# Tuning a helical minibinder against a DUF433 protein

The surface this binder covers has two main parts: a long helix rich in arginine and lysine, with some hydrophobic side chains among them, and a patch of loops, strands and shorter helices bearing polar and aromatic groups. The target is a DUF433 domain-containing protein from a Chloroflexota bacterium, and the binder is a 78-residue, three-helix miniprotein.

Target sequence: MLVFEKEQVPLHYDKYGAVRVIGSRVTLDTIVSFFEQGESPEEIVDGFPTLRRADVYAIVSYYLKNKTAVRAYLREREKRAKTLRKKVETRSNTRDLKKRLLARQTAK

Starting binder: SEEGLTSEEKVKKNSKEIALIIVQFLMEQLAEGEEPSEEPDEDLVHLLMKKYGIDEETAENAWKATYDFFLELIAEEQ

Here is the predicted structure of the unmutated complex.
């Protein structure tokens, strides 16, 4: 006899608010990004040894059913990424960042 | 599309974006309480391979080259 129960999507929040696949470090962001670029769930799972086929299909289905919420989540992730990008780009354009790193390593 | 470029040429062309992806990944590990490692993360390596069409060794080298910069970023002069 088949049983039809609601199953949890194989996603979890990490301690600091990023959504990741259970059993992997791959993020929801990554799966959605490749899916929106036109990749199938099969093509996505084949690119990441830590992913399971059933999980990728479940996550894509979840995204398709929850596009508004997932897109809002991804926009907040992009804001954090943009802030970090500005910080790193500012420092990568100065020799002082490199000098500080080397000085700290040698001082220890 | 970057037809005709070697993996190394693709990294040079996209070096800033690749470095930022790696730095963001390491920052998130650190925020989770994980100790950052010079050993490349498998999932990040495969992300880079898939996103930029580069081979595994090149992606691993990009991680290692960016790791020292990440140490400077988190060290911040005190």
């Amino acid at each position: 006899m088949l049983v039809f129960e609601k199953e949890q999507v194989p996603l979890h929040y990490d301690k600091y608010g990023a959504v990741r696949v259970i059993g992997s470090r791959v993020t929801l962001d990554t799966i959605v990004s490749f899916f929106e670029q036109g990749e199938s769930p099969e093509e996505i799972v084949d690119g990441f040894p830590t992913l399971r086929r059933a999980d990728v299909y479940a996550i894509v289905s979840y995204y398709l059913k929850n596009k508004t919420a997932v897109r809002a989540y991804l926009r907040e992730r992009e804001k954090r990424a943009k802030t970090l990008r500005k910080k790193v780009e500012t420092r990568s354009n100065t020799r002082d960042l490199k000098k500080r790193l080397l000085a700290r390593q040698t001082a220890k | 599309s970057e037809e005709g470029l070697t993996s190394e040429e693709k990294v040079k062309k996209n070096s800033k974006e690749i470095a930022l992806i790696i730095v963001q990944f390491l920052m998130e590990q650190l925020a989770e309480g994980e100790e950052p490692s010079e050993e490349p993360d498998e999932d990040l390596v495969h992300l880079l391979m898939k996103k930029y069409g580069i081979d595994e060794e090149t992606a691993e080298n990009a991680w290692k080259a960016t790791y020292d910069f990440f140490l400077e970023l988190i060290a911040e002069e005190q």

Every structure and outcome here is a model's prediction, with no experiment behind it. Each step makes substitutions in the best binder so far, called the template, and is compared against it.

## Step 1

Our model estimates that p.Gln29Glu/p.Ser37Thr/p.His46Lys diminishes binding. In the binder's second helix, Lys46 still lies against target Phe48 and Pro49 but lacks the histidine's hydrogen bond to the backbone of target Gly47. Binder Asp43 also loses its bond to the backbone of target Arg25.

Glu29, in the binder's first helix, gains a salt bridge to that arginine, while binder loop position 37 stays out of steady contact. No single substitution can be blamed, and the template stands.

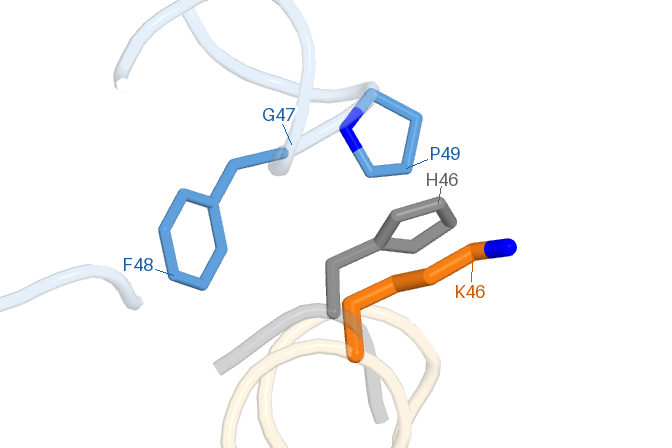
Binder p.His46Lys, with the old side chain gray, the new one orange, and target Gly47, Phe48 and Pro49 blue. Here and below, any dashes link polar atoms that lie close in one sampled model; some don't hold up in repeat predictions, and the text doesn't count them.

## Step 2

The p.Lys64Arg variant is predicted to bind about as tightly as the template. The lysine, in the binder's third helix, has no steady partner, whereas arginine reaches target Arg104. Repulsion between like charges may cancel the added contact. The template keeps lysine.

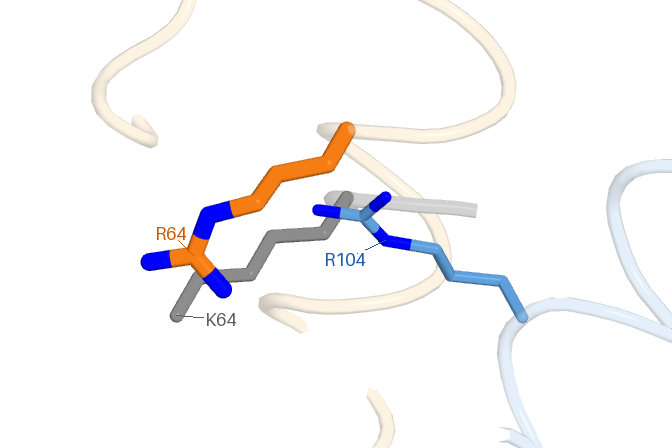
Binder p.Lys64Arg beside target Arg104.

## Step 3

p.Leu20Met/p.Glu28Asp/p.Glu32Arg leaves the predicted hold on the target far looser. In the template's first helix, Leu20 rests against target Arg85 and Val88, Glu28 forms salt bridges with target Arg20 and Arg77, and Glu32 meets target Asp14, Lys15 and Tyr16.

The variant cannot be placed reliably, so its contacts are unknown. Shortening one acid and reversing another's charge near target arginines is a plausible cause, though the methionine may contribute. All are dropped.

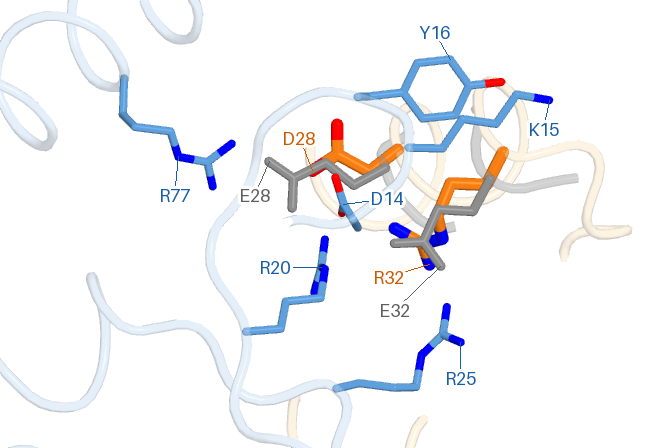
Binder p.Glu28Asp/p.Glu32Arg with target Asp14, Lys15, Tyr16, Arg20, Arg25 and Arg77.

## Step 4

For computed binding, p.His46Tyr is very harmful. Tyrosine touches target Gly47 and Phe48 but gives up the Gly47 hydrogen bond and the Pro49 contact. One helical turn away, binder Asp43 loses its bonds to target Ser24 and the Arg25 backbone, picking up target Phe48 and the Thr50 backbone instead. The larger ring seems to displace its neighbour, and it is not kept.

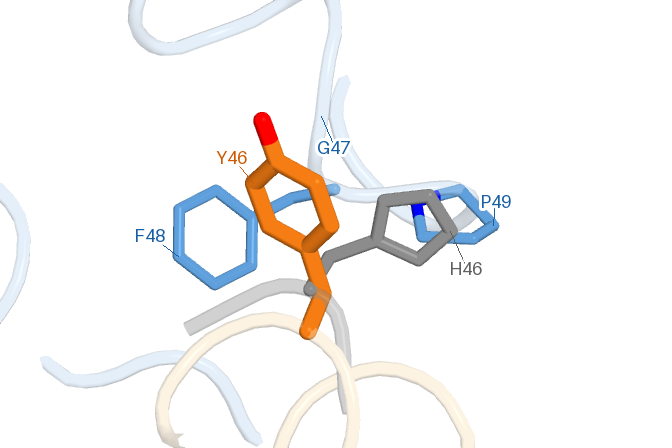
Binder p.His46Tyr with target Gly47, Phe48 and Pro49.

## Step 5

Our model estimates that p.Glu8Lys/p.Lys16Leu/p.Leu20Thr boosts binding. All three sit in the binder's first helix. Where Lys16 touches only target Glu89, Leu16 also covers target Arg85 and Val88. The smaller binder Thr20 keeps target Arg85 and trades Val88 for Leu84, while binder Val23 picks up target Val88. Binder position 8 has no lasting contact either way.

Leucine probably suits the valine and the hydrocarbon stems of the charged residues on the target's long helix, but its effect is not isolated. This variant becomes the template.

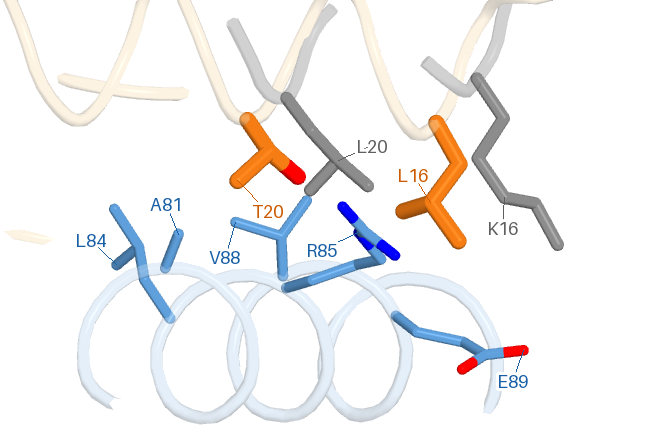
Binder p.Lys16Leu/p.Leu20Thr with target Ala81, Leu84, Arg85, Val88 and Glu89.

## Step 6

The p.Glu28Gln/p.Asp41Glu/p.Lys50Trp variant is predicted to bind far less tightly than the template. Each original residue takes part in charge pairing: binder Glu28 with target Arg20 and Arg77, binder Asp41 with target Arg25, and binder Lys50 with target Glu39. That lysine also lies along target Phe34 and Phe48.

No trustworthy complex emerges for the variant. Lost charges at binder positions 28 and 50, or tryptophan's bulk, could be responsible. The template is unchanged.

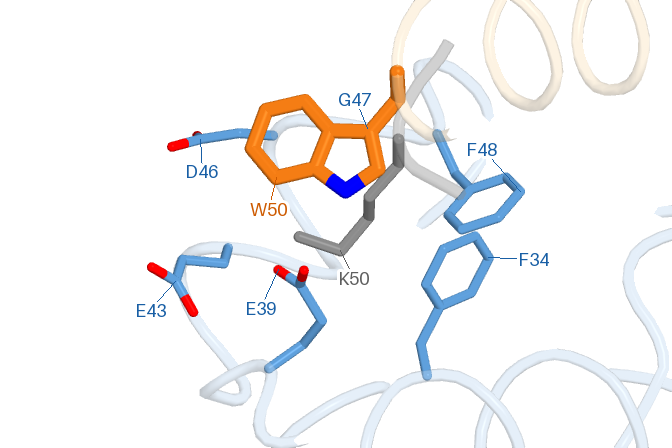
Binder p.Lys50Trp with target Phe34, Glu39, Glu43, Asp46, Gly47 and Phe48.

## Step 7

p.Ala31Leu/p.Asp43Gln/p.Glu77Asp leaves the modelled grip much looser. In the template, Ala31 touches target Tyr16, Glu77 pairs with target Lys87, and Asp43 hydrogen-bonds to target Ser24, Thr50 and the Arg25 backbone. Glutamine may be too long for that polar site, but the variant's placement is too uncertain to check this. The set is discarded.

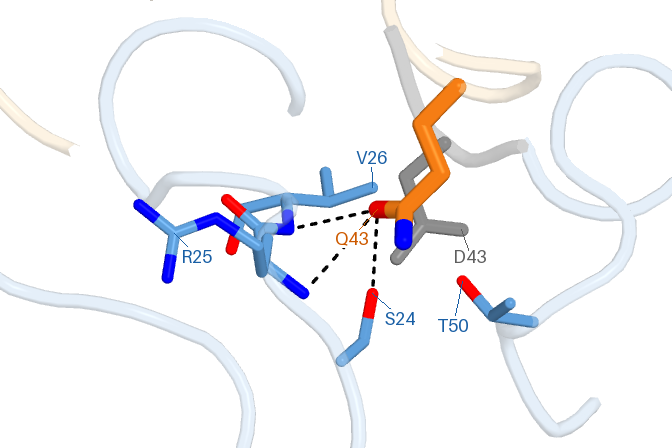
Binder p.Asp43Gln with target Ser24, Arg25, Val26 and Thr50.

## Step 8

On the current template, p.His46Tyr is harmful to predicted binding. As in step 4, the side chain exchanges target Pro49 for Gly47, and binder Asp43 loses its bonds to target Ser24 and the Arg25 backbone. The recurrence supports the idea that bulk here disturbs the nearby aspartate. Tyrosine is again left out.

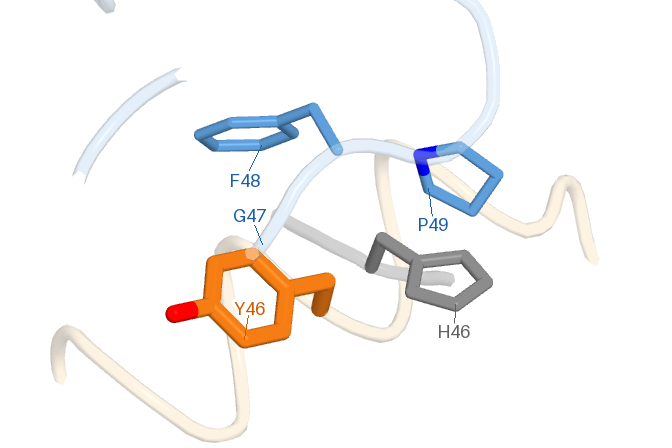
Binder p.His46Tyr beside target Gly47, Phe48 and Pro49.

## Step 9

Our model estimates that p.His46Asn strengthens binding. Asparagine keeps the contact with target Phe48 and lets go of Pro49, so the contacts alone do not explain the gain. A compact polar residue may simply fit more easily, which would agree with the results for tyrosine and the lysine-containing variant. Asn46 joins the template.

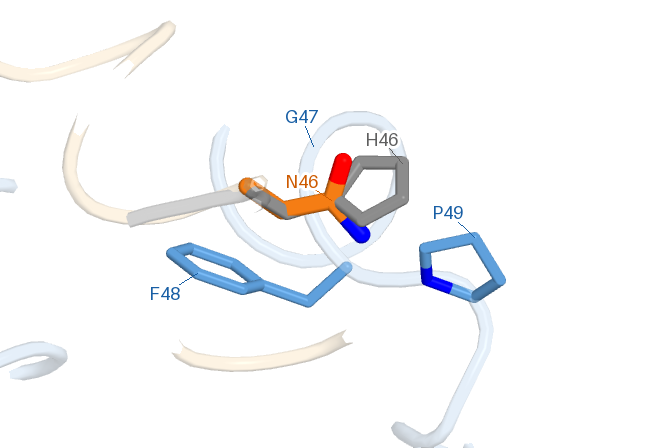
Binder p.His46Asn with target Gly47, Phe48 and Pro49.

## Step 10

The p.Asp43Ala variant is expected to bind far less tightly than the template. Alanine still touches target Arg25, but the hydrogen bonds to target Ser24, Thr50 and the Arg25 backbone vanish, as does the packing against Val26 and Thr50. New contacts elsewhere, with target Arg104 and Gln105, do not compensate.

A carboxylate is a good acceptor for hydroxyl and backbone NH groups, and this lone substitution suggests that those bonds anchor the binder's second helix. Aspartate stays.

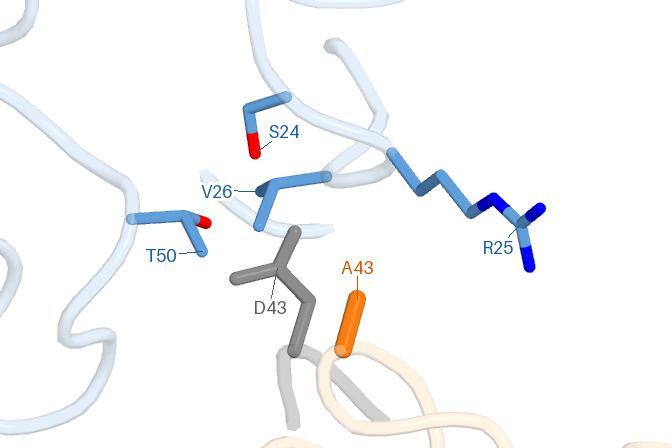
Binder p.Asp43Ala with target Ser24, Arg25, Val26 and Thr50.

## Step 11

p.Lys12Gly/p.Thr58Ser/p.Lys64Arg leaves the predicted hold about as it was. None of the original residues engages the target consistently. Now binder Gly12 grazes target Lys98 and Leu102, binder Ser58 hydrogen-bonds to target Gln105, and binder Arg64 meets target Arg104. Extra contacts near the target's C-terminus appear to be worth little, and none of these substitutions is adopted.

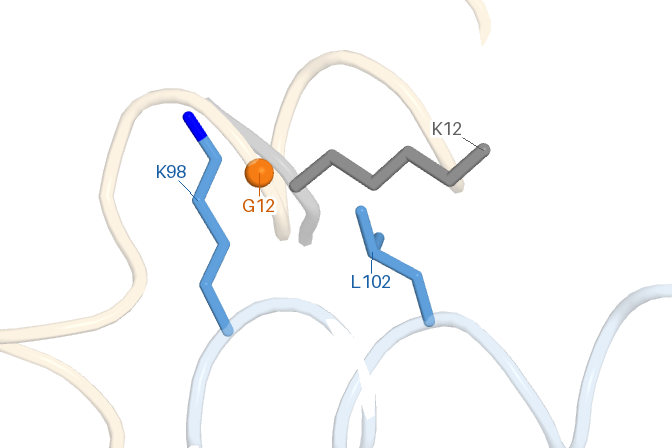
Binder p.Lys12Gly with target Lys98 and Leu102.

## Step 12

For modelled binding, p.Glu28Tyr/p.Leu47Ser/p.Lys51Ile is severely harmful. In the template, Glu28 pairs with target Arg20 and Arg77, Leu47 nestles against target Phe34 and Phe48, and Lys51 only brushes that Phe34. The variant has no dependable docked structure. Losing the acid and setting a small polar serine against aromatic rings are both reasonable suspects. The template stands.

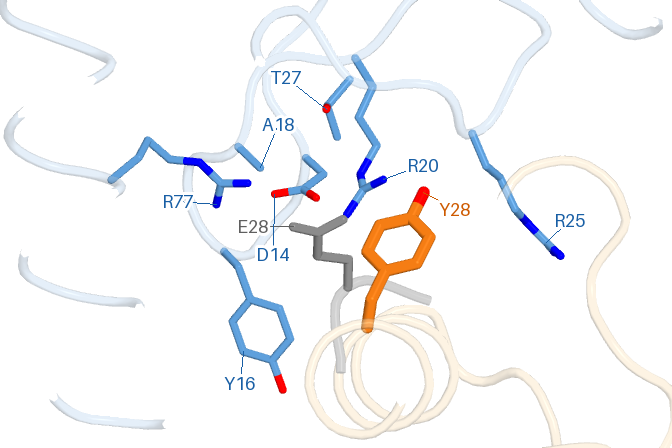
Binder p.Glu28Tyr with target residues including Asp14, Tyr16, Arg20 and Arg77.

## Step 13

Our model estimates that p.Gln29Asp/p.Asp43Met/p.Phe69Ile greatly diminishes binding. Binder Met43 lies against target Arg25, Val26 and Phe48 without any of the aspartate's hydrogen bonds. In the binder's third helix, Phe69 sits against target Val88 and Arg91, whereas Ile69 merely skims target Val88, Ser92 and Leu97. Binder Asp29 gains a salt bridge to target Arg25, but binder Glu34 loses its own.

Step 10 makes position 43 the leading suspect, though poorer packing at 69 may add to the cost. Nothing is carried forward.

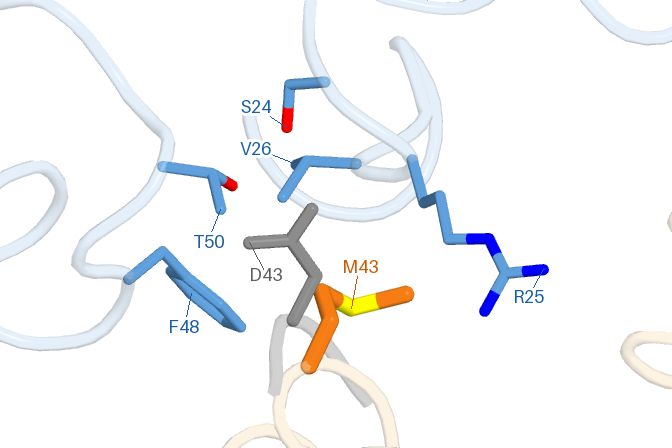
Binder p.Asp43Met with target Ser24, Arg25, Val26, Phe48 and Thr50.

## Step 14

The p.Gln24Glu/p.Asp41His/p.Glu56Lys variant is predicted to bind more tightly than the template. In the binder's first helix, Glu24 keeps the glutamine's contact with target Leu84, reaches target Tyr16 and forms a salt bridge with target Arg77. In the binder's loop, His41 leans on target Arg25 in place of the old salt bridge. Binder position 56 remains without a steady partner.

Salt bridges also appear from binder Glu17 to target Arg85 and from binder Glu32 to target Arg20. Better charge matching along the first helix is a likely explanation, though the credit belongs to the whole set, which enters the template.

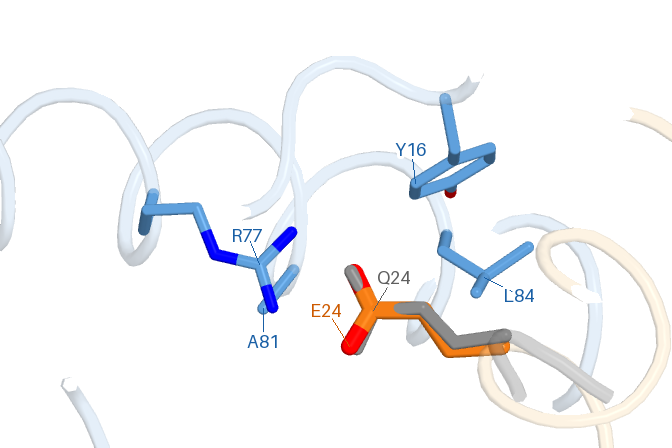
Binder p.Gln24Glu with target Tyr16, Arg77, Ala81 and Leu84.

## Step 15

On this template, p.Lys64Arg is essentially inconsequential for predicted binding. Arginine again reaches target Arg104 where lysine has no stable contact, and as in steps 2 and 11, that peripheral touch seems to add little. Lysine is retained.

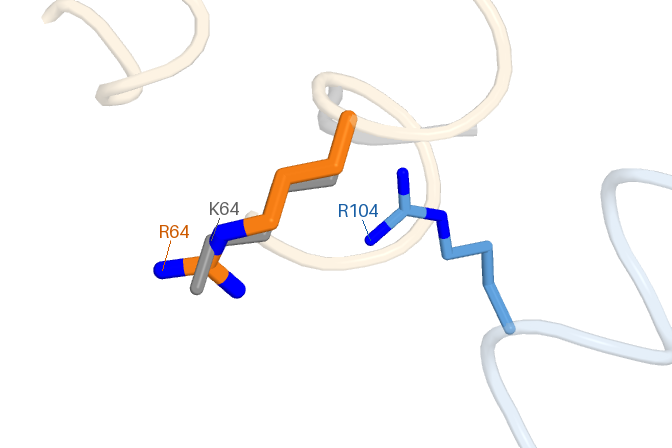
Binder p.Lys64Arg with target Arg104.

## Step 16

p.Thr20Trp/p.Glu24Gln/p.Asp43Ala leaves the computed hold far looser. The binder loses the charge that pairs Glu24 with target Arg77, along with the Asp43 carboxylate. It also puts a large ring where Thr20 fits against target Leu84 and Arg85.

The model finds no convincing arrangement from which to read new contacts. The alanine alone is very costly in step 10, so little can be concluded about tryptophan. The template is kept.

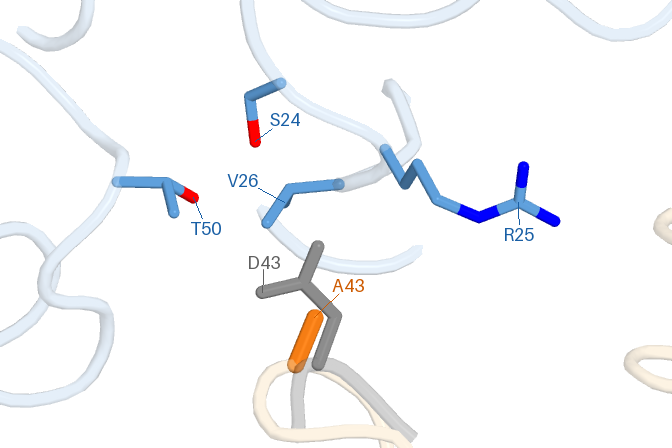
Binder p.Asp43Ala beside target Ser24, Arg25, Val26 and Thr50.

## Step 17

For predicted binding, p.Val23Ser/p.Gln29Gly/p.Glu32Gln is very harmful. Binder Ser23 hardly reaches target Leu84 and Val88, which the valine covers. Binder Gln32 still touches target Asp14 but loses the salt bridge to target Arg20 and the hydrogen bond to the Lys15 backbone. Binder position 29 stays marginal to target Arg25, although glycine may destabilize the helix.

Binder Glu17 and Met27 also lose their respective links to target Arg85 and Leu84, suggesting that much of the first helix is seated less well. The variant is dropped.

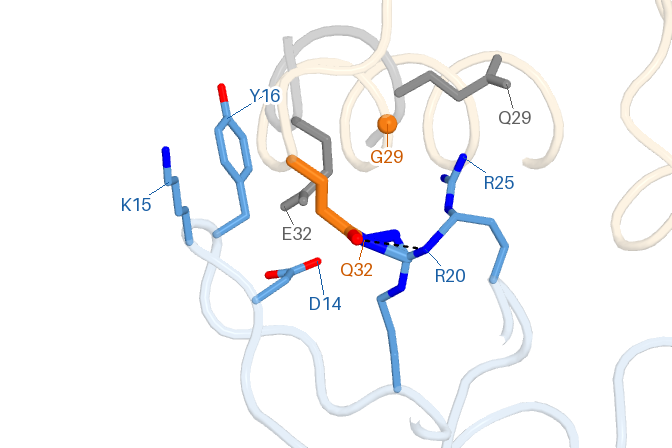
Binder p.Gln29Gly/p.Glu32Gln with target Asp14, Lys15, Tyr16, Arg20 and Arg25.

## The resulting design

The best design is the one from step 14, predicted to bind far better than the starting binder. It combines steps 5, 9 and 14 as p.Glu8Lys/p.Lys16Leu/p.Leu20Thr/p.Gln24Glu/p.Asp41His/p.His46Asn/p.Glu56Lys, and its interface is modelled with confidence.

Final binder: SEEGLTSKEKVKKNSLEIATIIVEFLMEQLAEGEEPSEEPHEDLVNLLMKKYGIDKETAENAWKATYDFFLELIAEEQ

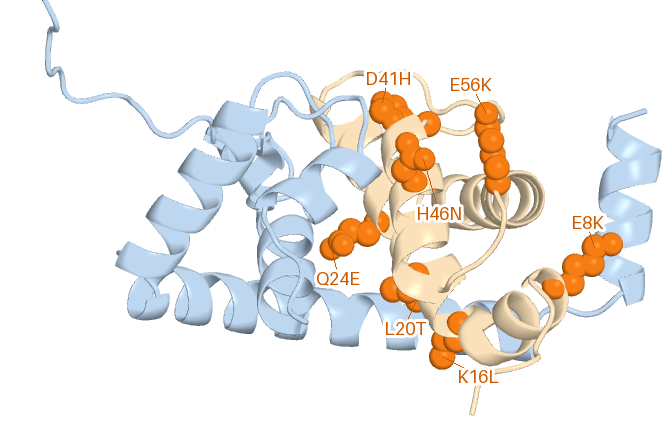
The whole final complex, with the target pale blue, the binder pale orange and side chains that differ from the start as orange spheres.

## What this target wants from a binder

The clearest evidence comes from single substitutions in the binder's second helix. The predictions favor aspartate at 43, bonded to target Ser24, Thr50 and the Arg25 backbone, and a compact asparagine at 46 beside target Phe48. They disfavor alanine at 43 and bulky tyrosine at 46.

The other preferences come from grouped substitutions and are less certain. The predictions favor hydrophobic side chains at binder positions 16, 23 and 69, with threonine at 20, around target Leu84 and Val88. They favor binder Leu47 and Lys50 against target Phe34 and Phe48, with the lysine also reaching target Glu39. They also favor glutamates at binder positions 24, 28 and 32, facing target Arg77 and Arg20.

On this evidence, avoid removing those acids or trading the hydrophobic contacts for serine, and expect little predicted gain from reaching toward target Arg104 and Gln105.